The binder in this series, a nanobody, covers a largely helical face of a DUF2623 domain-containing protein from Enterobacterales. Hydrophobic side chains make up much of this surface, with polar and charged groups around them. All structures and binding effects here are predictions, untested at the bench.

Target sequence, possibly one domain of the protein: MKNHFGDGILAGLQASTPQSMSDIRHYCDDYRRGYVCGYAHQRASLRGRQQAAFEAGQLCRRYGLMRDIVAEFFTDVSNPSLVAWFYAGYNQSP

Starting nanobody: DVQLVESGGGSVQAGGSLRLSCAASGRTSGIKIMAWFRQAPGKEREFVVAISRSSGSTSYADSVKGRFTISVDNAKDTVYLQMNSLKPEDTAVYYCAAFVRDPRLGRTSEYWGLGTQVTVSS

Modelled complex:
Amino acid sequence: MKNHFGDGILAGLQASTPQSMSDIRHYCDDYRRGYVCGYAHQRASLRGRQQAAFEAGQLCRRYGLMRDIVAEFFTDVSNPSLVAWFYAGYNQSP
Amino acid sequence: DVQLVESGGGSVQAGGSLRLSCAASGRTSGIKIMAWFRQAPGKEREFVVAISRSSGSTSYADSVKGRFTISVDNAKDTVYLQMNSLKPEDTAVYYCAAFVRDPRLGRTSEYWGLGTQVTVSS
């Protein structure tokens, strides 16, 4: 069975700006979660891990993803503030 | 759990080549993506290349396209990074990463190696 999570990660890693809702609505939640994960890793290299986590929270809300499942990407014992930045982004986005 | 061990780092002159290896062990069946990242002193860790184990598709950072090639030996759970035409700007610690998906729990995990140093002299 094809796993769309990996496809999402690859797309997110190459994205300079996040896919619009008109594009992402055609993809399942596994793809969307992978996309947020890959995008966050790409953004971390440009803007730092905290900003990347915040943006991931905004995308998680915008894409209609369950926040607690996506928050696991940002659970890091060595940097516990990352998941807080994720939730801040999620809560700020309408 | 997944353990990742990088090897093959070293010092070379500009224009030279190196081949990095990353051996995965442990519960490797759930690995969906294997990737290389790098971190130069004073900079954030940045993406280099990734390969999807489900499709074989690859994604390369623009700065390394045409010079670096990722490959995989599925029998050994090992990925390789062939680095050609090396530049001083490629000097960094190179980290292997594995992205794992557990469909029963809906959970994802990232595992990282300790890194291997690559130094390119002009």
């Amino acid at each position: 069975m094809k796993n769309h999570f990996g496809d999402g990660i690859l797309a997110g890693l190459q994205a300079s700006t996040p896919q619009s809702m008109s594009d992402i609505r055609h993809y399942c939640d596994d793809y969307r979660r992978g996309y947020v994960c890959g995008y966050a890793h790409q953004r971390a290299s440009l803007r730092g891990r905290q900003q990347a986590a915040f943006e991931a929270g905004q995308l998680c809300r915008r894409y209609g993803l369950m926040r607690d499942i996506v928050a696991e990407f940002f659970t890091d014992v060595s940097n516990p503030s990352l998941v807080a930045w994720f939730y801040a982004g999620y809560n700020q986005s309408p | 759990d997944v353990q990742l061990v990088e090897s093959g780092g070293g010092s070379v002159q500009a224009g030279g080549s190196l081949r990095l290896s990353c051996a995965a062990s442990g519960r490797t069946s759930g690995i969906k993506i294997m990737a290389w990242f790098r971190q130069a002193p004073g900079k954030e860790r940045e993406f280099v290349v990734a390969i999807s184990r489900s499709s074989g598709s690859t994604s390369y950072a623009d700065s390394v396209k045409g010079r670096f090639t990722i490959s995989v030996d599925n029998a050994k759970d090992t990925v390789y990074l062939q680095m050609n035409s090396l530049k001083p700007e490629d000097t960094a610690v190179y980290y292997c990463a594995a992205f794992v998906r557990d469909p029963r729990l809906g959970r994802t995990s990232e595992y990282w190696g300790l890194g291997t140093q690559v130094t390119v002299s002009s």

Residues are numbered sequentially along each chain, not by an antibody scheme. At the start, the binder's CDR1 lies against target Asn3, Gly6, Ile9 and Leu10, and CDR2 reaches Gln14. CDR3 spans target Phe5, Ile9, Asp30, Cys37, His41, Glu72 and Phe73, while framework residues cover Leu13, His41 and Ser45. Each step makes substitutions in the parent sequence, the best design up to that point.

## Step 1: F99S/R101F

With F99S/R101F in CDR3, predicted affinity falls sharply. In the parent, Phe99 packs against target Ile9, Cys37 and His41, while Arg101 lies on target Phe5 and forms a salt bridge with Asp30, near the like charge of Arg33. The variant has no reliable pose. It gives up both an aromatic ring and a charge pair, and either loss could be responsible.

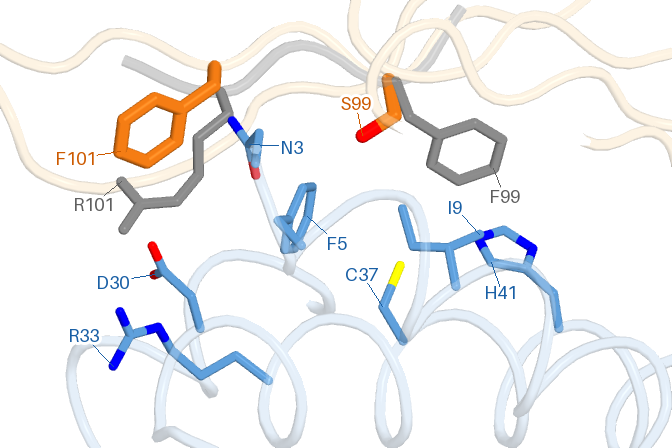
F99S/R101F laid onto the parent's pose, with old side chains gray, new ones orange, and target residues including Phe5, Ile9, Asp30 and His41 blue. In every panel, a dashed line is a polar contact in that particular model; a bond that most other predictions lack is treated as absent in the text.

## Step 2: I33V/S57N

The I33V/S57N variant is expected to be a stronger binder. Val33 in CDR1 is one carbon smaller than isoleucine but keeps the packing on target Gly6, Ile9 and Leu10. In CDR2, Ser57 only grazes target Leu10, whereas Asn57 also brushes Asp7. These small differences do not reveal which substitution helps. Both enter the parent sequence.

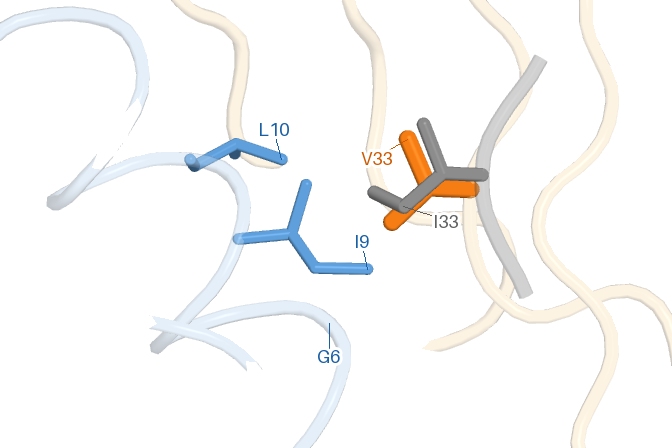
I33V beside target Gly6, Ile9 and Leu10.

## Step 3: N57I/R107I

N57I/R107I is disfavored by the calculation. Ile57 packs on target Leu10 but lacks the amide that lay near Asp7. In CDR3, Ile107 hardly reaches target Glu72, with which Arg107 formed a salt bridge. The whole pose also shifts, so the cost cannot be assigned to either site.

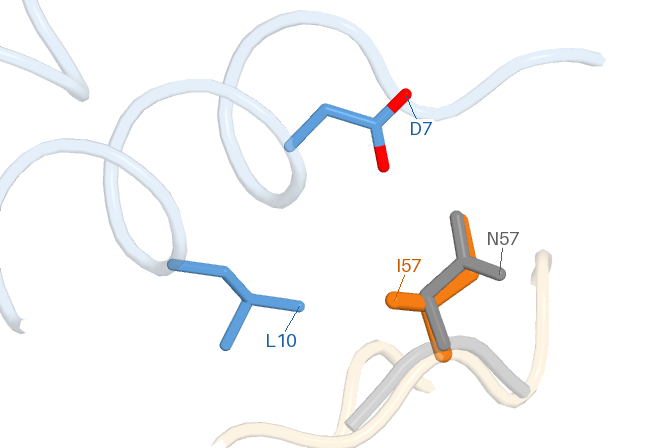
N57I with target Asp7 and Leu10.

## Step 4: A50L/N57S

The CDR2 pair A50L/N57S is predicted to bind much worse. The parent's Ala50 lightly touches target Leu10 and Leu13, and Asn57 brushes Asp7 and Leu10; the variant cannot be placed with confidence. Since the starting design accommodates Ser57, suspicion falls on Leu50, which may be too bulky for the space.

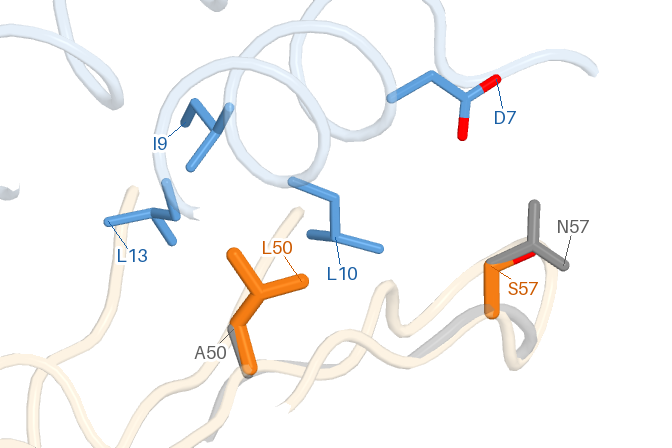
A50L/N57S overlaid on the parent's pose, near target Asp7, Ile9, Leu10 and Leu13.

## Step 5: E110Y

E110Y, alone in CDR3, lowers predicted affinity. Glu110 both packs on target His41 and hydrogen-bonds to it. Tyrosine keeps the packing and reaches target Phe73, bonding to its backbone, but drops the bond to His41. Elsewhere, binder Arg107 leaves target Glu72 and binder Arg101 stops packing on Asp30. The new contacts apparently do not repay these losses.

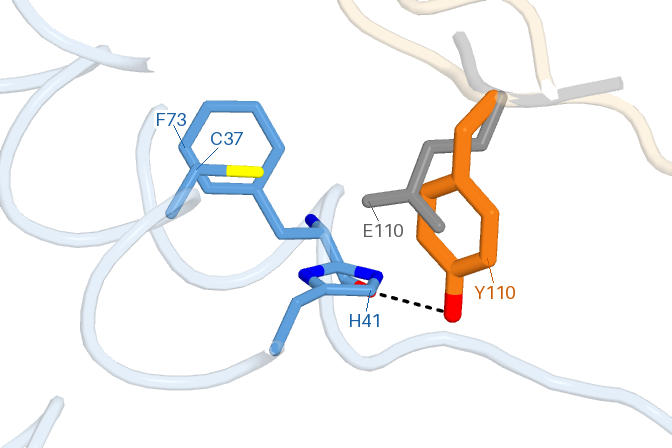
E110Y among target Cys37, His41 and Phe73.

## Step 6: K32P/F99L

K32P/F99L gives what should be a far weaker binder, according to the calculation. Lys32 in CDR1 packs on target Asn3 and Phe5 and makes a backbone hydrogen bond to Asn3. Proline has no backbone NH and restricts the loop, while leucine cannot reproduce the flat ring that Phe99 sets against target Ile9, Cys37 and His41. Either change could explain why no dependable pose emerges.

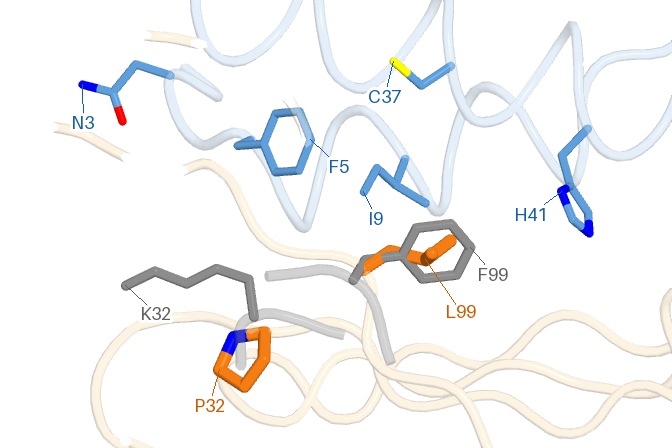
K32P/F99L with target Asn3, Phe5, Ile9, Cys37 and His41.

## Step 7: R53L/R101V

Predicted affinity falls with R53L/R101V. Arg53 in CDR2 only skims target Asn3, and Leu53 makes no lasting contact. Val101 still packs on target Phe5 but cannot pair with Asp30. The pose moves, and binder Ser59 loses its hydrogen bond to target Gln14. The missing salt bridge is a plausible cause, though it is not tested separately.

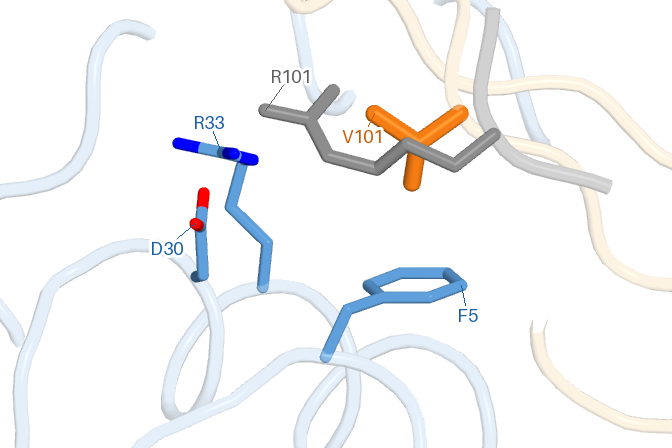
R101V beside target Phe5, Asp30 and Arg33.

## Step 8: S55N/R107L

S55N/R107L leaves predicted affinity about level, and the parent stands. In CDR2, Asn55 turns serine's faint contact with target Asp7 into a hydrogen bond. Leu107 gives up the salt bridge to target Glu72 and finds no steady partner. A gain may offset a loss, or both may matter little.

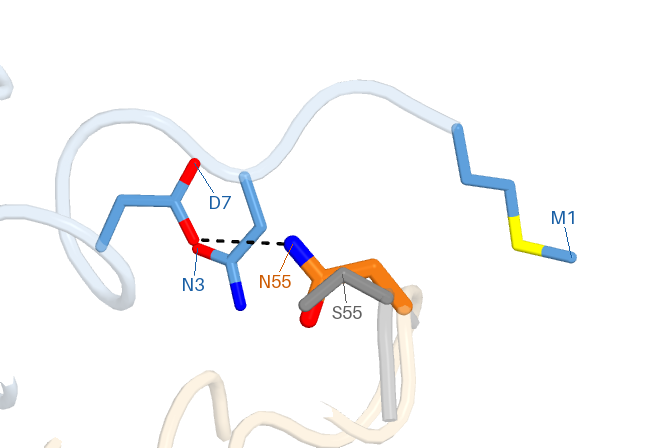
S55N near target Met1, Asn3 and Asp7.

## Step 9: S54G

The single CDR2 substitution S54G is favored by the calculation. Ser54 grazes target Met1, Lys2 and Asn3, and glycine only Met1. The gains appear nearby: binder Ala50 now packs on target Leu10, and binder Ser52 hydrogen-bonds to Asp7. Glycine permits backbone angles that other residues resist, which may let the loop settle against the helix. Gly54 is carried forward.

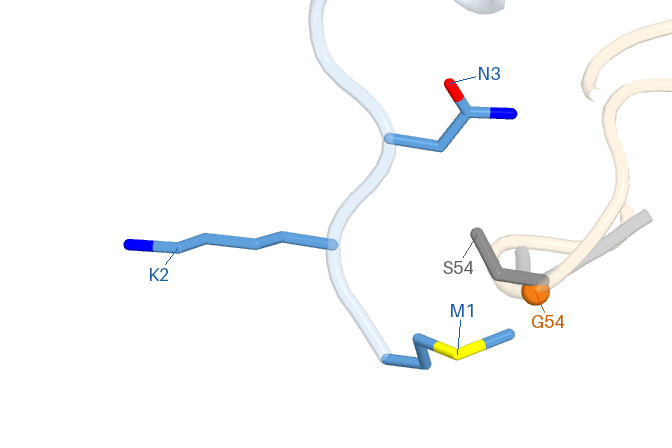
S54G next to target Met1, Lys2 and Asn3.

## Step 10: N57D/R101F

For N57D/R101F, predicted affinity drops steeply. In the current parent, Asn57 hydrogen-bonds to target Asp7; aspartate has nearly the same shape but sets one negative charge beside another. Phe101 packs on target Phe5 and Asp30 without the salt bridge, and binder Ala50 loses its packing on Leu10. Both substitutions worsen the charge match, so both may contribute.

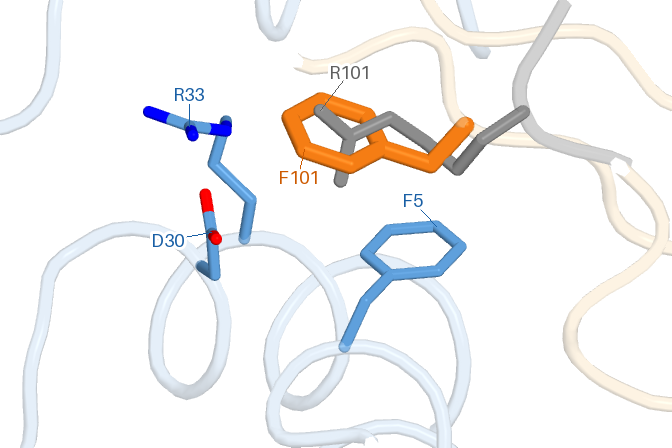
R101F with target Phe5, Asp30 and Arg33.

## Step 11: T108I

T108I in CDR3 makes no appreciable difference to predicted binding and is not kept. Thr108 packs on target Phe73, and isoleucine adds Phe5 and Arg33. Meanwhile, binder Phe99 trades its contact with target Cys37 for one with Phe73. The site accepts a larger hydrophobic group, but extra contacts need not improve a design.

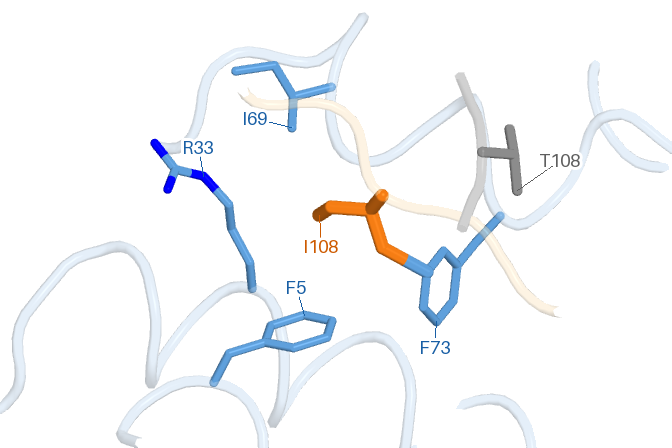
T108I, with the parent laid onto the new pose, among target Phe5, Arg33, Ile69 and Phe73.

## Step 12: R53T/F99Y

R53T/F99Y is strongly disfavored by the calculation. Thr53 retains the backbone hydrogen bond that Arg53 now makes to target Asn3 and adds another through its side chain. Tyr99 keeps target Ile9 and His41, hydrogen-bonds to the latter, and exchanges Cys37 for Phe73. The contacts alone do not explain so large a drop, although tyrosine's hydroxyl may be costly to bury here.

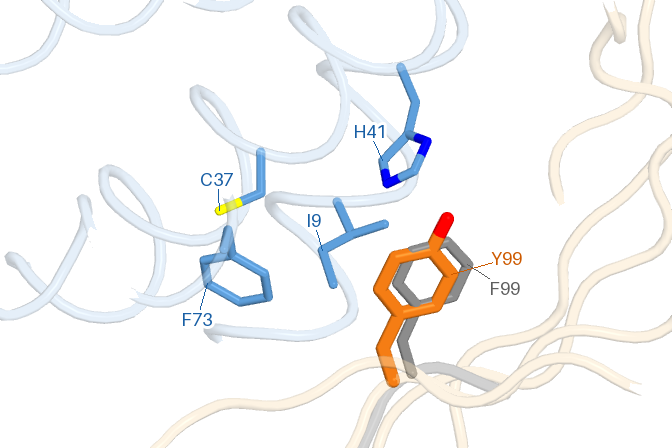
F99Y against target Ile9, Cys37, His41 and Phe73.

## Step 13: S52A/F99Y

The S52A/F99Y design is expected to be a much weaker binder. Ala52 surrenders serine's hydrogen bonds to target Asn3 and Asp7, keeps Leu10 and gains packing on Gly6. Tyr99 again moves from target Cys37 to Phe73, this time without bonding to His41. Two large drops now share F99Y, which points toward the tyrosine.

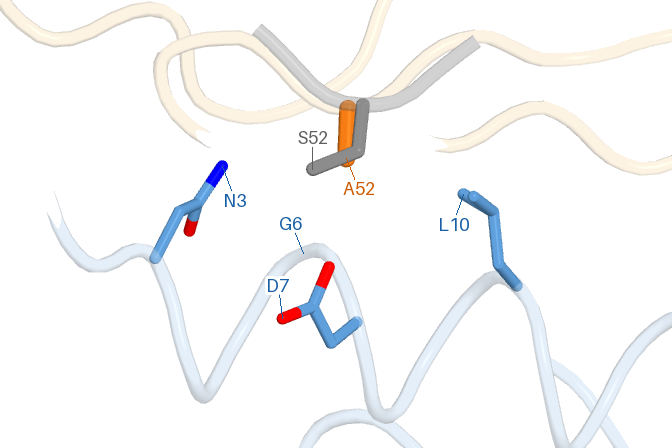
S52A with target Asn3, Gly6, Asp7 and Leu10.

## Step 14: A50I

A50I on its own is predicted to bind far worse. The methyl group of Ala50 packs on target Leu10, and with isoleucine there the complex has no convincing pose. This isolates what step 4 suggested: a large side chain is unwelcome at position 50, probably because it prevents close approach to the helix.

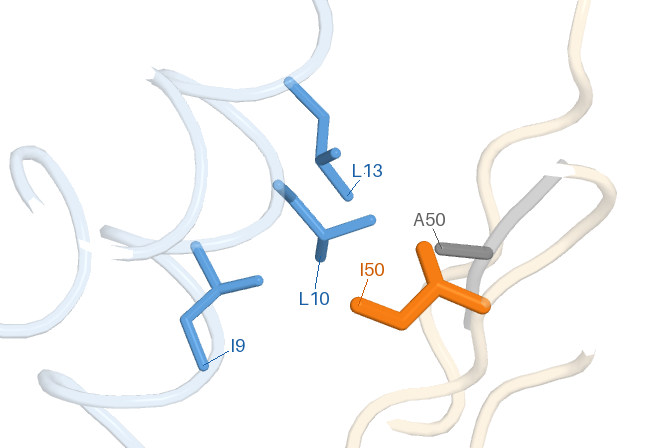
A50I facing target Ile9, Leu10 and Leu13.

## Step 15: N57E/F99S

N57E/F99S brings a large fall in predicted affinity. Glutamate would put a negative charge where Asn57 bonds to target Asp7, and serine is too small to replace Phe99 against target Ile9, Cys37 and His41. With no trustworthy pose for the variant, both explanations rest on the parent's structure.

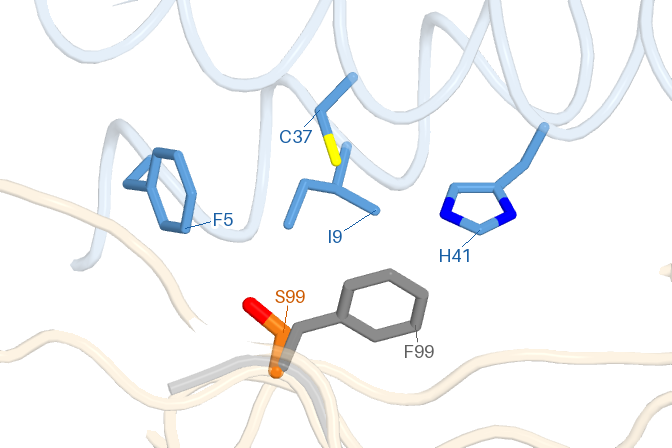
F99S superimposed on the parent's pose, with target Phe5, Ile9, Cys37 and His41.

## Step 16: V33R/N57R

The calculation heavily disfavors V33R/N57R. Binder Val33 fits against target Gly6, Ile9 and Leu10, a close, nonpolar site that seems ill suited to a long, charged side chain. Arg57 might in principle pair with target Asp7 in place of asparagine's hydrogen bond, but the variant yields no reliable pose in which to check.

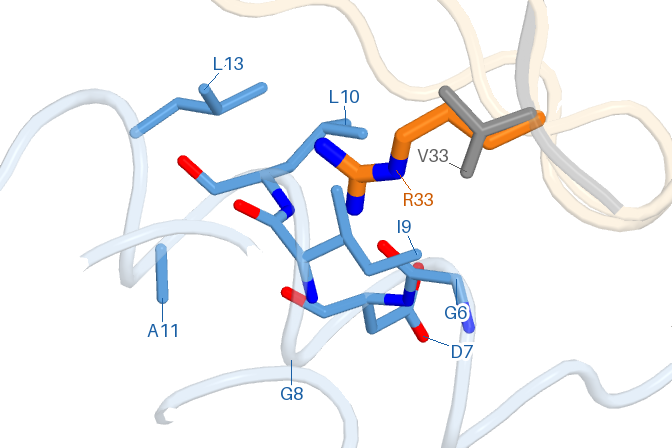
V33R placed on the parent's pose, near target Gly6, Asp7, Ile9 and Leu10.

## Step 17: S52A/R107I

With S52A/R107I, predicted affinity rises, and both substitutions join the parent sequence. Ala52 again trades hydrogen bonds to target Asn3 and Asp7 for packing on Gly6, keeping Leu10, while binder Ala50 loses its packing on Leu10. Arg107 no longer has a steady contact in the parent, so Ile107, which just grazes target Glu72, has no salt bridge to break, unlike in step 3. Neither substitution can take sole credit, but the result further implicates Tyr99 in step 13.

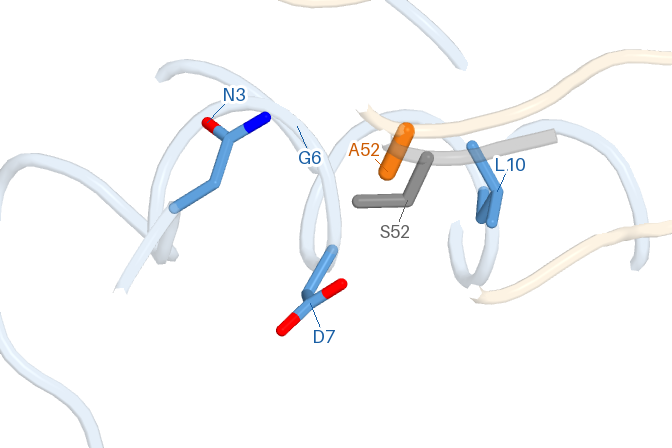
S52A alongside target Asn3, Gly6, Asp7 and Leu10.

## Step 18: V33I/F99Y

V33I/F99Y is predicted to bind much worse. The packing of Val33 on target Gly6, Ile9 and Leu10, and of Phe99 on Ile9, Cys37 and His41, gives way to an uncertain pose. Ile33 makes those same contacts in the starting design, so the tyrosine is again the likelier cause.

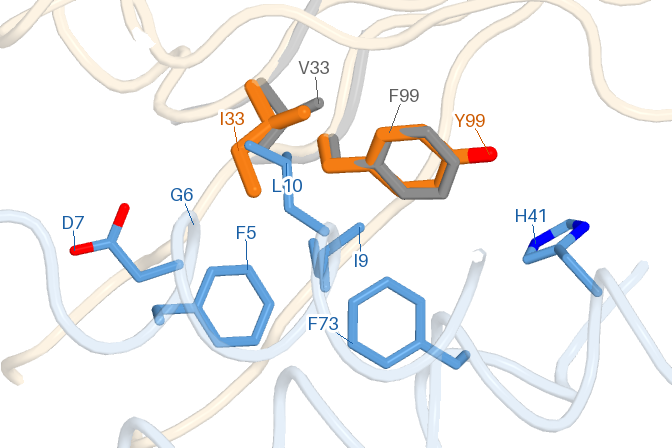
V33I/F99Y laid onto the parent's pose, with target Gly6, Ile9, Leu10, His41 and Phe73.

## What the target wants from a binder

The best design comes from step 17 and carries I33V/S52A/S54G/S57N/R107I. Its interface is modelled with confidence, and it is predicted to bind far better than the starting nanobody.

Final sequence: DVQLVESGGGSVQAGGSLRLSCAASGRTSGIKVMAWFRQAPGKEREFVVAIARGSGNTSYADSVKGRFTISVDNAKDTVYLQMNSLKPEDTAVYYCAAFVRDPRLGITSEYWGLGTQVTVSS

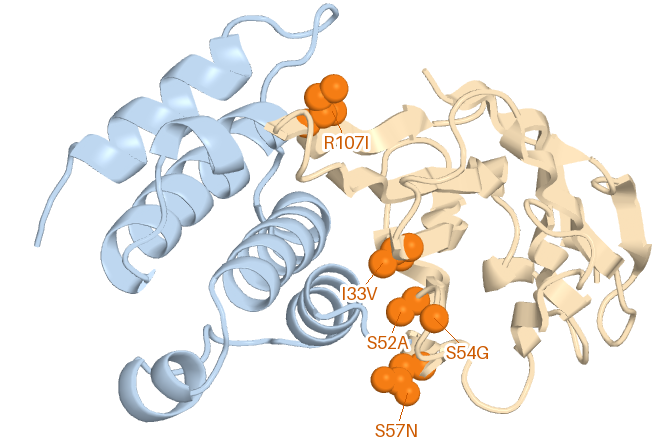
The final complex, with the target pale blue, the binder pale orange and side chains that differ from the start as orange spheres.

Along the target helix bearing Gly6, Ile9 and Leu10, the predictions favor compact binder residues: valine at 33, alanine at 50 and 52, and glycine at 54 in the adjoining loop. Neutral polar groups suit the edges, with binder Ser55 and Asn57 bonding to target Asp7, Ser59 and the Tyr60 backbone to Gln14, and the backbones of Lys32 and Arg53 to Asn3.

In CDR3, they favor phenylalanine at 99 against target Ile9, Cys37 and His41, and arginine at 101 to pair with Asp30. Every variant that changes either fares worse, although always with a second substitution present. Glutamate at 110 bonds to target His41, which binder Phe37 and Trp112 also cover. Position 108 accepts threonine or isoleucine against target Phe5 and Phe73, and 107 need not be charged.

The predictions argue against bulk at binder position 50, tyrosine at 110 and, less directly, arginine at 33, acidic residues at 57 and even an added hydroxyl at 99. On this surface they favor a close fit with matched charges over simply adding contacts.